Scientist: An arginine on a short strand, its long charged side chain two places from a valine, marks the site on our target, an elongation factor SelB fourth winged-helix domain-containing protein from a Chloroflexota bacterium.

The target sequence is: MRVSDGVAFTTDAYREMAERVSAHIRANGSVTLAEVRDILSTSRKYSQALLEHMDAERITRRVGDARVLRRG

The starting nanobody, numbered sequentially along its chain, is: DVQLVESGGGLVQAGGSLRVSCAASGRTFRIDAMGWFRQAPGKEREFVAAIEWSDGDTYYADSVKGRFTISRDSAKNTVYLQMNSLKPEDTAVYYCAANVKPDDDDDDDSNEEVYWGQGTQVTVSS

Folding the sequences together gives this model.
Amino acid sequence: MRVSDGVAFTTDAYREMAERVSAHIRANGSVTLAEVRDILSTSRKYSQALLEHMDAERITRRVGDARVLRRG
Amino acid sequence: DVQLVESGGGLVQAGGSLRVSCAASGRTFRIDAMGWFRQAPGKEREFVAAIEWSDGDTYYADSVKGRFTISRDSAKNTVYLQMNSLKPEDTAVYYCAANVKPDDDDDDDSNEEVYWGQGTQVTVSS
Repeated sequence: MRVSDGVAFTTDAYREMAERVSAHIRANGSVTLAEVRDILSTSRKYSQALLEHMDAERITRRVGDARVLRRG
Repeated sequence: DVQLVESGGGLVQAGGSLRVSCAASGRTFRIDAMGWFRQAPGKEREFVAAIEWSDGDTYYADSVKGRFTISRDSAKNTVYLQMNSLKPEDTAVYYCAANVKPDDDDDDDSNEEVYWGQGTQVTVSS
């Protein structure tokens, strides 16, 4: 599967990473870019691409410098 | 540009209540969401609560669920945070954030801009 800015994920990798980020949000209420880098042990560019894709699929919602899980 | 002005901070005893508000003003803009963040001394800024402007759906950090209520007055472009059962660990500068789109032009792009207020101090004494 493809996302923007020259970053691509396999469908399985995306699903696993998105679930780990979502689980963090369910436990804490939100996630920041820095926290995603730590959760996934990856680069800022990769973390941002993931979060932007989750935003585009309406899984997450950016508010300020954090993301929350959308309810709809 | 959009400006956000917080008000209502202050000193309160543990167990008490406080309400903060944040008004958005400026030239033509569409608010998509507003929220509250807080930063205690020596800590990173953390999410507190947010509200979707279109449907009023709310989101809360676990640490404030059941004690804080976010609400909005869309006619006044104002968001409120009612803080009940306050604890010393709620002591922080509370910042308002707004996600806005320029003008009334489109609904579905990712060009939201985020604006921040200057913050209002909330101090909860034990």

How do they meet?

Colleague: Every structure and binding effect here comes from computer modelling, with nothing measured. That arginine is the target's Arg61, and it forms salt bridges with nanobody Glu52 and Glu112. The neighboring target stretch, from Arg62 through a turn at Gly64 to Arg70, lies against the nanobody's CDR loops and framework. Each candidate carries substitutions in the nanobody and is compared with the incumbent, the best design so far.

Scientist: What happens with alanine 50 to isoleucine and valine 114 to alanine?

Colleague: The modelled interaction gets much weaker. In the starting design, CDR2's Ala50 rests on target Val63 and CDR3's Val114 on target Gly64. The candidate has no reliable placement, so crowding at one spot and lost packing at the other are only guesses.

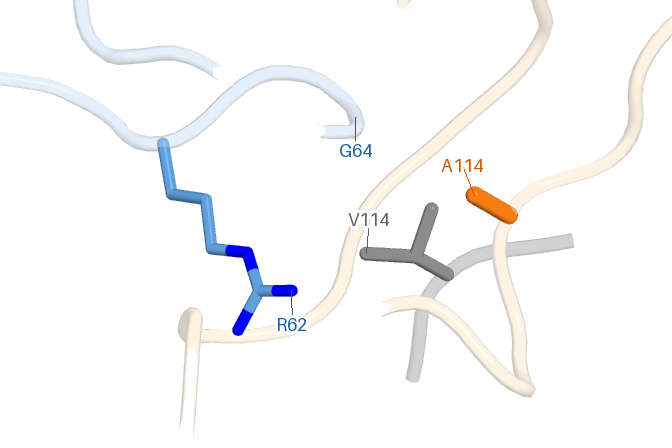
Valine 114 to alanine near target Arg62 and Gly64, with the old side chain gray, the new one orange and target residues blue. Dashes in these pictures mark polar contacts in a single prediction; a bond that most other predictions lack is treated as absent in the text.

Scientist: And aspartate 32 to threonine with alanine 33 to glutamine, in CDR1?

Colleague: That pair is predicted to impair binding. Asp32 has a backbone-mediated hydrogen bond with target Arg61, which Ala33 only grazes. The new complex is too uncertain to show which substitution matters.

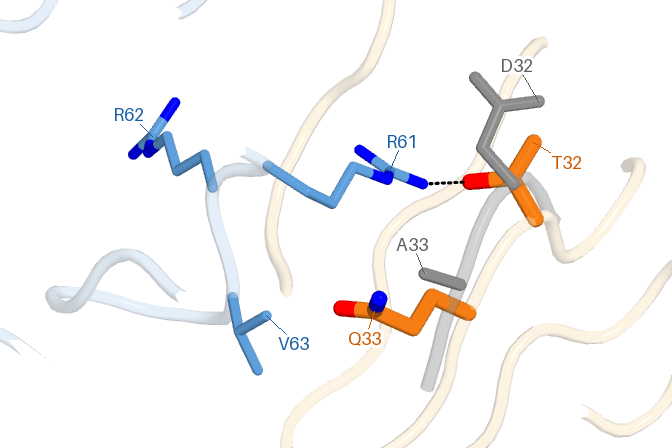
Aspartate 32 to threonine and alanine 33 to glutamine, with target Arg61, Arg62 and Val63.

Scientist: What about tyrosine 59 to histidine?

Colleague: It is predicted to improve binding, and becomes the incumbent. In CDR2, Tyr59 lies across target Val68, Leu69 and Arg70. Histidine keeps only the Val68 contact, while nanobody Ala33 settles against target Arg61. Perhaps the smaller ring lets the surfaces fit together better.

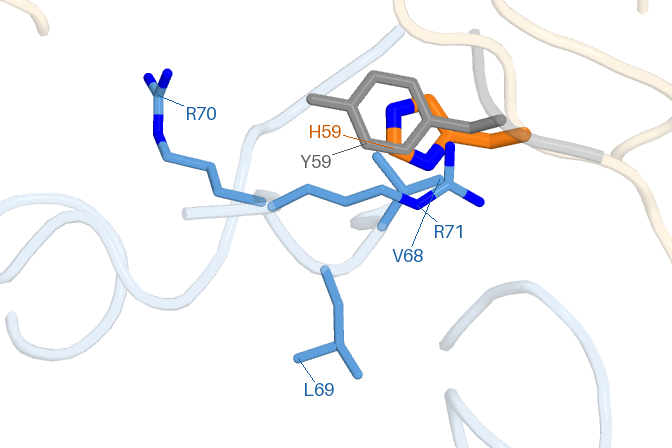
Tyrosine 59 to histidine beside target Val68, Leu69, Arg70 and Arg71.

Scientist: How does methionine 34 to leucine fare with glycine 35 to asparagine?

Colleague: The modelled interaction weakens. Both original CDR1 residues just brush target Val63. Leu34 makes no lasting contact, while Asn35 and nanobody Phe47 now press on that valine, and Ala33 leaves target Arg61. A polar amide may be a poor neighbor for a greasy side chain, though its effect isn't isolated.

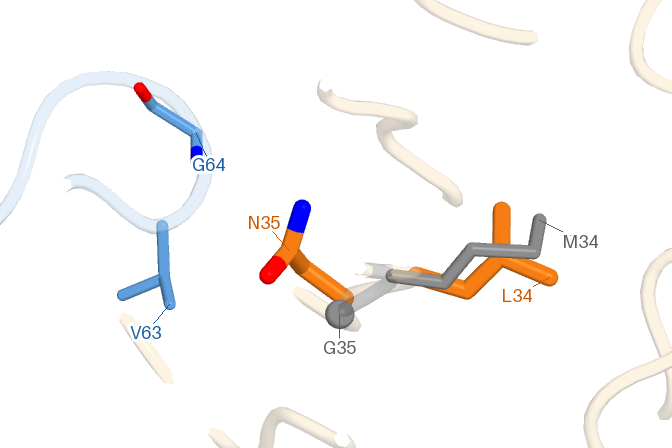
Methionine 34 to leucine and glycine 35 to asparagine near target Val63 and Gly64.

Scientist: Suppose we take aspartate 32 to asparagine and alanine 33 to glutamine?

Colleague: Predicted binding falls sharply. In the incumbent, Asp32 skims target Arg61 and Ala33 sits against it. The candidate can't be positioned with confidence. Both candidates with Gln33 lose ground, but both also remove a negative charge near that arginine.

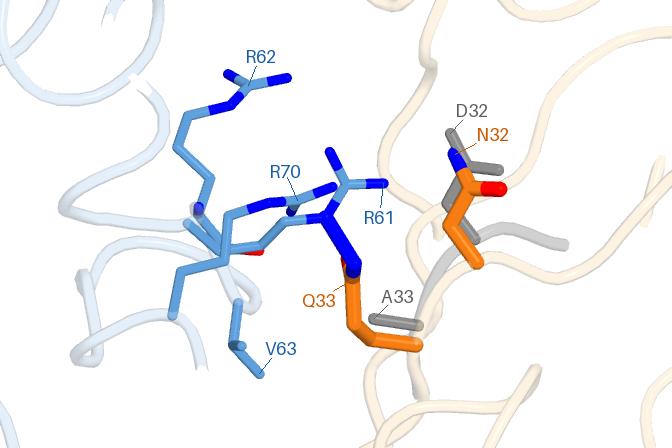
Aspartate 32 to asparagine and alanine 33 to glutamine, with target Arg61, Arg62, Val63 and Arg70.

Scientist: And alanine 33 to arginine with glutamate 52 to glutamine?

Colleague: These are expected to impair binding severely. Ala33 contacts target Arg61, and CDR2's Glu52 pairs with target Arg70. No dependable complex emerges, but adding a positive charge and removing a negative one plausibly clashes with so basic a surface.

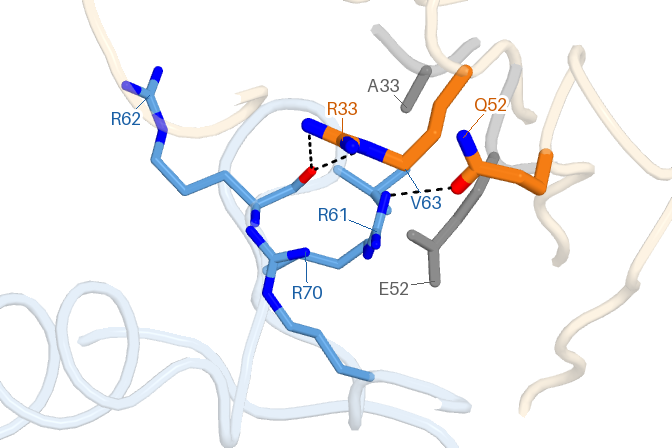
Alanine 33 to arginine and glutamate 52 to glutamine facing target Arg61, Arg62, Val63 and Arg70.

Scientist: What of histidine 59 to tyrosine with asparagine 99 to aspartate?

Colleague: The modelled interaction becomes far weaker. His59 touches target Val68, while Asn99, in CDR3, hydrogen-bonds to the backbone of target Arg62 and Gly64 and leans on Val63. The candidate's placement is unresolved. Restoring tyrosine undoes an earlier gain, so the aspartate can't be judged separately here.

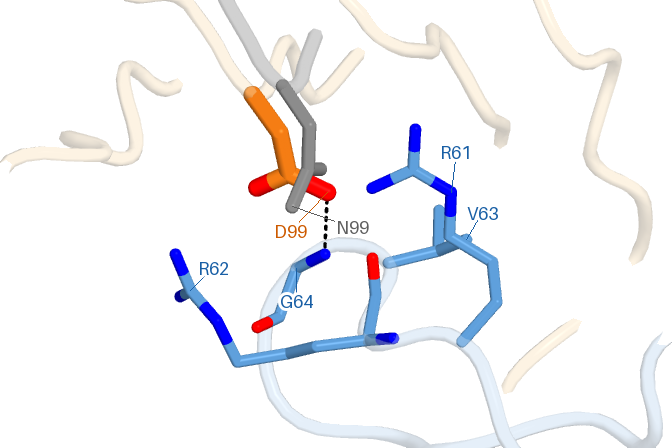
Asparagine 99 to aspartate beside target Arg61, Arg62, Val63 and Gly64.

Scientist: Then asparagine 99 to tyrosine alone?

Colleague: By itself, it is predicted to impair binding greatly. Asparagine's compact amide can both donate and accept hydrogen bonds, which suits the target backbone at Arg62 and Gly64. A bulky ring probably can't reproduce that geometry, although there is no trustworthy structure to confirm it.

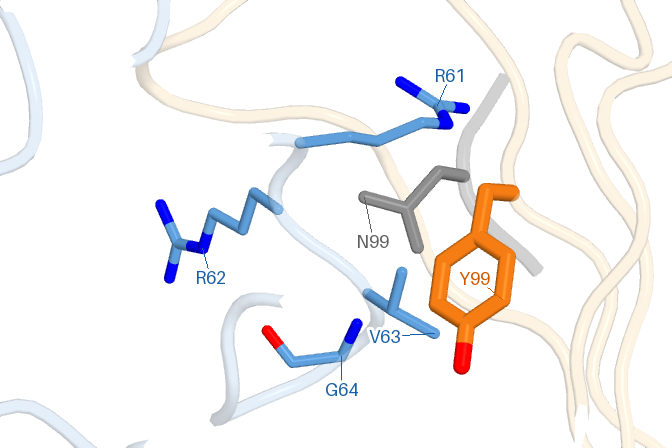
Asparagine 99 to tyrosine with target residues Arg61 through Gly64.

Scientist: How about histidine 59 to methionine and aspartate 109 to proline?

Colleague: The modelled interaction gets stronger, and both substitutions carry forward. Where histidine touches only target Val68, methionine reaches Arg61 and Arg70 too; its flexible, nonpolar chain may suit the arginines' hydrocarbon stems. In CDR3, Pro109 gives up aspartate's salt bridges to target Arg58 and Arg70 and merely brushes Arg62. Nanobody Ala33, Phe37 and Phe47 each lose some packing as well. The gain belongs to the pair, and the contacts only partly explain it.

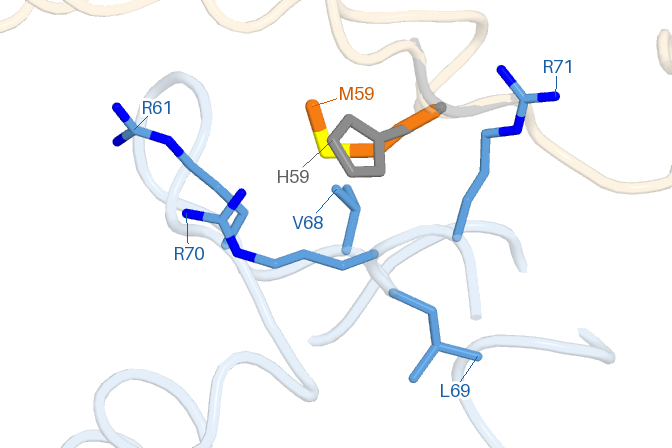
Histidine 59 to methionine near target Arg61, Val68, Leu69, Arg70 and Arg71, with the old binder laid onto the new pose.

Scientist: What do threonine 58 to leucine and valine 114 to isoleucine do?

Colleague: They are predicted to impair binding. Leucine can't make the hydrogen bond from CDR2's Thr58 to target Arg71. Ile114 adds target Arg62 to its Gly64 contact, and the framework gains packing on target Ala66 and a salt bridge to Asp65, but nanobody Asn99 slips off target Val63. The losses seem to outweigh the additions.

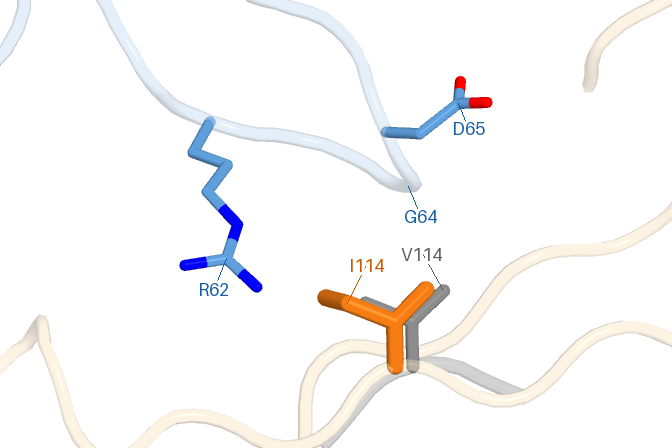
Valine 114 to isoleucine beside target Arg62, Gly64 and Asp65.

Scientist: And methionine 59 to tyrosine with asparagine 99 to serine?

Colleague: The computed interaction is much weaker. Met59 spans target Arg61, Val68 and Arg70, and Asn99 holds the target backbone. Serine may be too short for that job, but with two changes and no credible placement, the cause stays open.

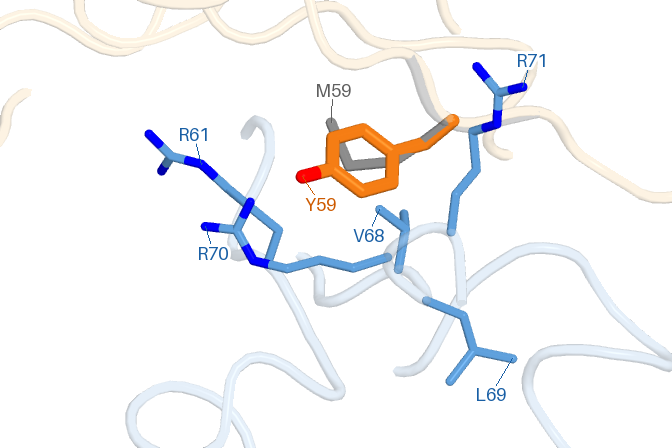
Methionine 59 to tyrosine near target Arg61, Val68, Leu69, Arg70 and Arg71, with the variant laid onto the earlier design's pose.

Scientist: What about alanine 33 to proline and glycine 35 to histidine?

Colleague: A large loss of binding is predicted. Ala33 and Gly35 only lightly touch target Arg61 and Val63, respectively, and the candidate finds no convincing arrangement. Proline could distort CDR1, or histidine could need more room than glycine leaves.

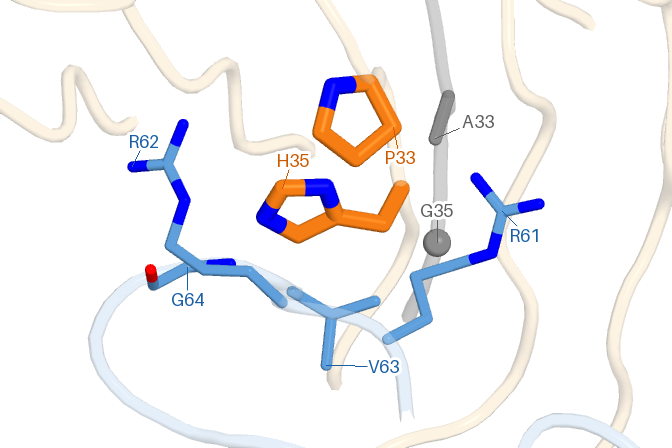
Alanine 33 to proline and glycine 35 to histidine, with target Arg61, Arg62, Val63 and Gly64.

Scientist: Take alanine 33 to valine with methionine 59 to tyrosine.

Colleague: Together they are predicted to impair binding heavily. Val33 fits against target Arg61 and Val63, where alanine hardly reaches. Tyr59 keeps target Arg61 and Val68 but trades Arg70 for Arg71. The framework gains contacts, while CDR3's Glu112 loses its backbone hydrogen bond with target Arg62. Tyrosine is a suspect, given its earlier showing against histidine, but this pair can't establish that.

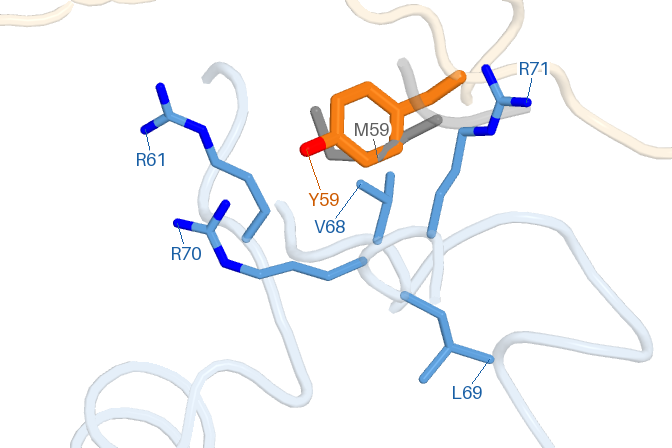
Methionine 59 to tyrosine among target Arg61, Val68, Leu69, Arg70 and Arg71.

Scientist: And aspartate 57 to proline with threonine 58 to alanine?

Colleague: The modelled interaction weakens considerably. Asp57 skirts target Arg70 and Arg71, and Thr58 hydrogen-bonds to the latter; neither replacement keeps a stable contact. Nanobody Met59 also leaves target Arg61, and Glu112 loses its bond with target Arg62. Despite new framework contacts, this edge of CDR2 appears to lose its hold.

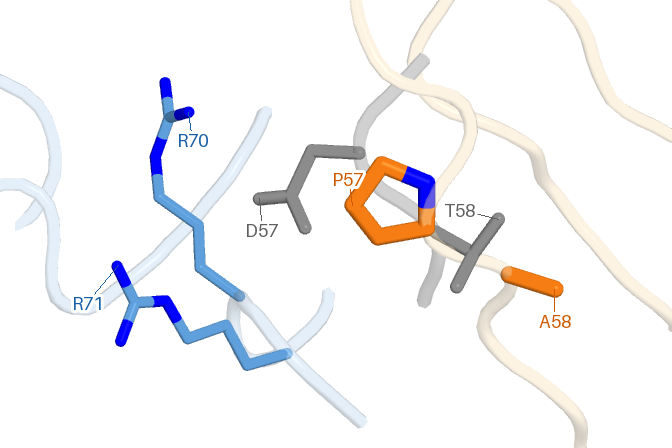
Aspartate 57 to proline and threonine 58 to alanine near target Arg70 and Arg71.

Scientist: What does asparagine 99 to tyrosine do in the present incumbent?

Colleague: It is again predicted to impair binding severely. The amide that bonds to target Arg62 and Gly64 is gone, and no reliable complex forms. Having Met59 and Pro109 in the nanobody doesn't make the ring acceptable.

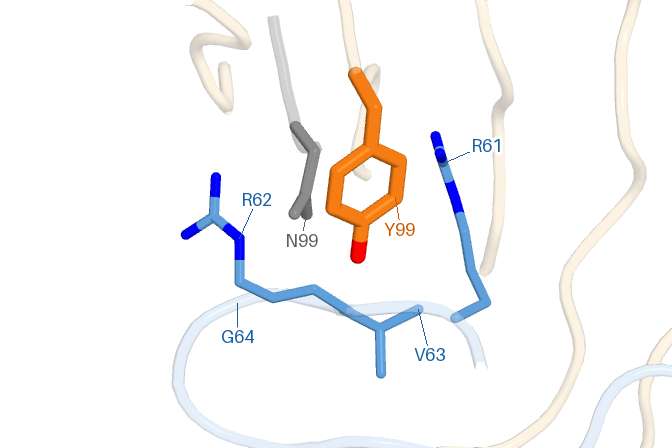
Asparagine 99 to tyrosine next to target Arg61, Arg62, Val63 and Gly64.

Scientist: How about glutamate 52 to methionine and valine 114 to alanine?

Colleague: Modelled binding drops steeply. Glu52 bridges target Arg61 and Arg70, which uncharged methionine cannot do, and alanine offers less surface than valine to target Gly64. Either could matter, as the candidate's position is too uncertain to interpret.

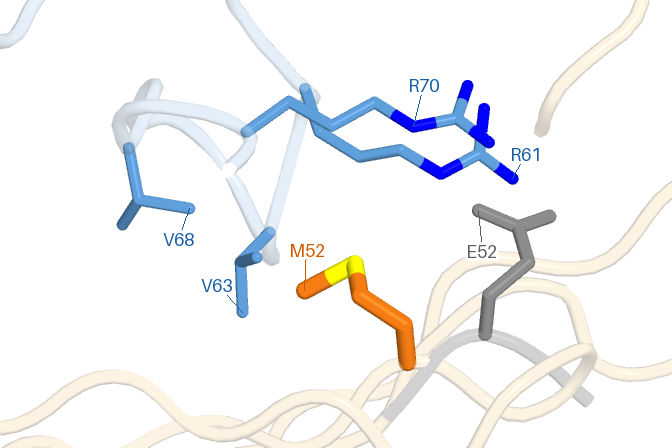
Glutamate 52 to methionine with target Arg61, Val63, Val68 and Arg70.

Scientist: And asparagine 99 to aspartate on its own?

Colleague: The modelled interaction gets far weaker. Aspartate gains a salt bridge to target Arg61 and keeps the Gly64 backbone bond, but loses the Arg62 backbone bond and the Val63 contact. Nanobody Glu112 lets go of target Arg62 too, although Arg45 gains a bridge to target Asp65. A carboxylate lacks the amide's hydrogen-bond donor, and matching the backbone seems to matter more here than matching charge.

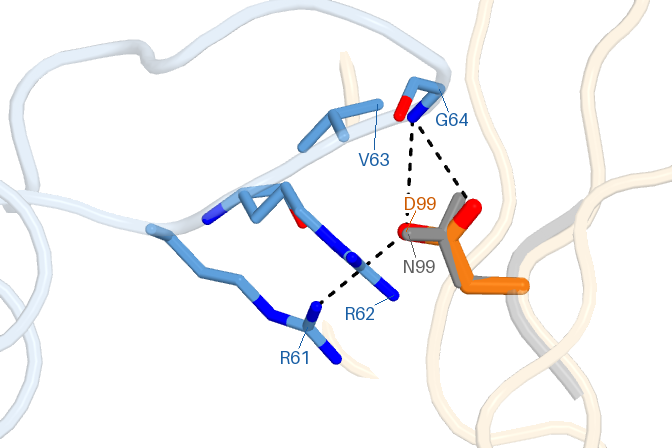
Asparagine 99 to aspartate against target Arg61, Arg62, Val63 and Gly64.

Scientist: What about aspartate 32 to glutamate with alanine 33 to valine?

Colleague: This pair is predicted to improve binding and becomes the incumbent. Glu32 keeps the negative charge and, like aspartate, only grazes target Arg61. Val33 turns alanine's faint contact into packing against target Arg61 and Val63. That makes valine the likelier contributor, though it isn't isolated, and its earlier pairing with Tyr59 fares badly.

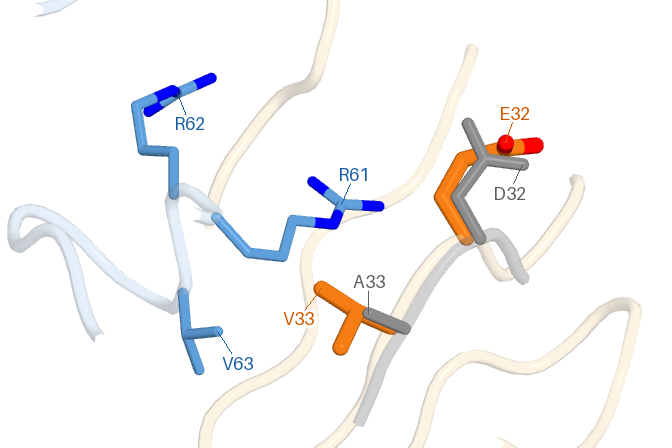
Aspartate 32 to glutamate and alanine 33 to valine beside target Arg61, Arg62 and Val63.

Scientist: Which design is best overall?

Colleague: That one, with Glu32, Val33, Met59 and Pro109. Its predicted binding is far better than the starting design's, and its interface is modelled with confidence.

Its sequence is: DVQLVESGGGLVQAGGSLRVSCAASGRTFRIEVMGWFRQAPGKEREFVAAIEWSDGDTMYADSVKGRFTISRDSAKNTVYLQMNSLKPEDTAVYYCAANVKPDDDDDDPSNEEVYWGQGTQVTVSS

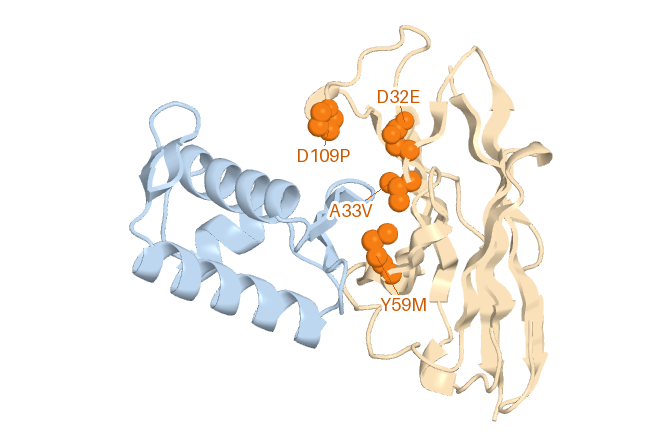
The whole final complex, with the target pale blue, the binder pale orange and side chains that differ from the start as orange spheres.

Scientist: So what does this target want from a binder?

Colleague: The predictions favor a compact amide at nanobody position 99, bonding to the backbone of target Arg62 and Gly64. Around it they favor nonpolar packing: Val33, Phe37 and Ala50 on target Val63, Val114 and Trp116 on target Gly64, and Phe47 on target Gly29 and Val68. The target's Arg61 and Arg70 are met both by charge, from Glu52 and, for Arg61, Glu112, and by the flexible chain of Met59.

The clearest things to avoid are tyrosine or aspartate at nanobody position 99, and tyrosine at 59, where histidine does better. Paired substitutions argue more tentatively against long polar residues at 33, added bulk at 35 or 50, shrinking Val114, and losing Glu52 or Thr58. An extra salt bridge is no guarantee of stronger predicted binding, especially when it costs hydrogen bonds to the target's backbone.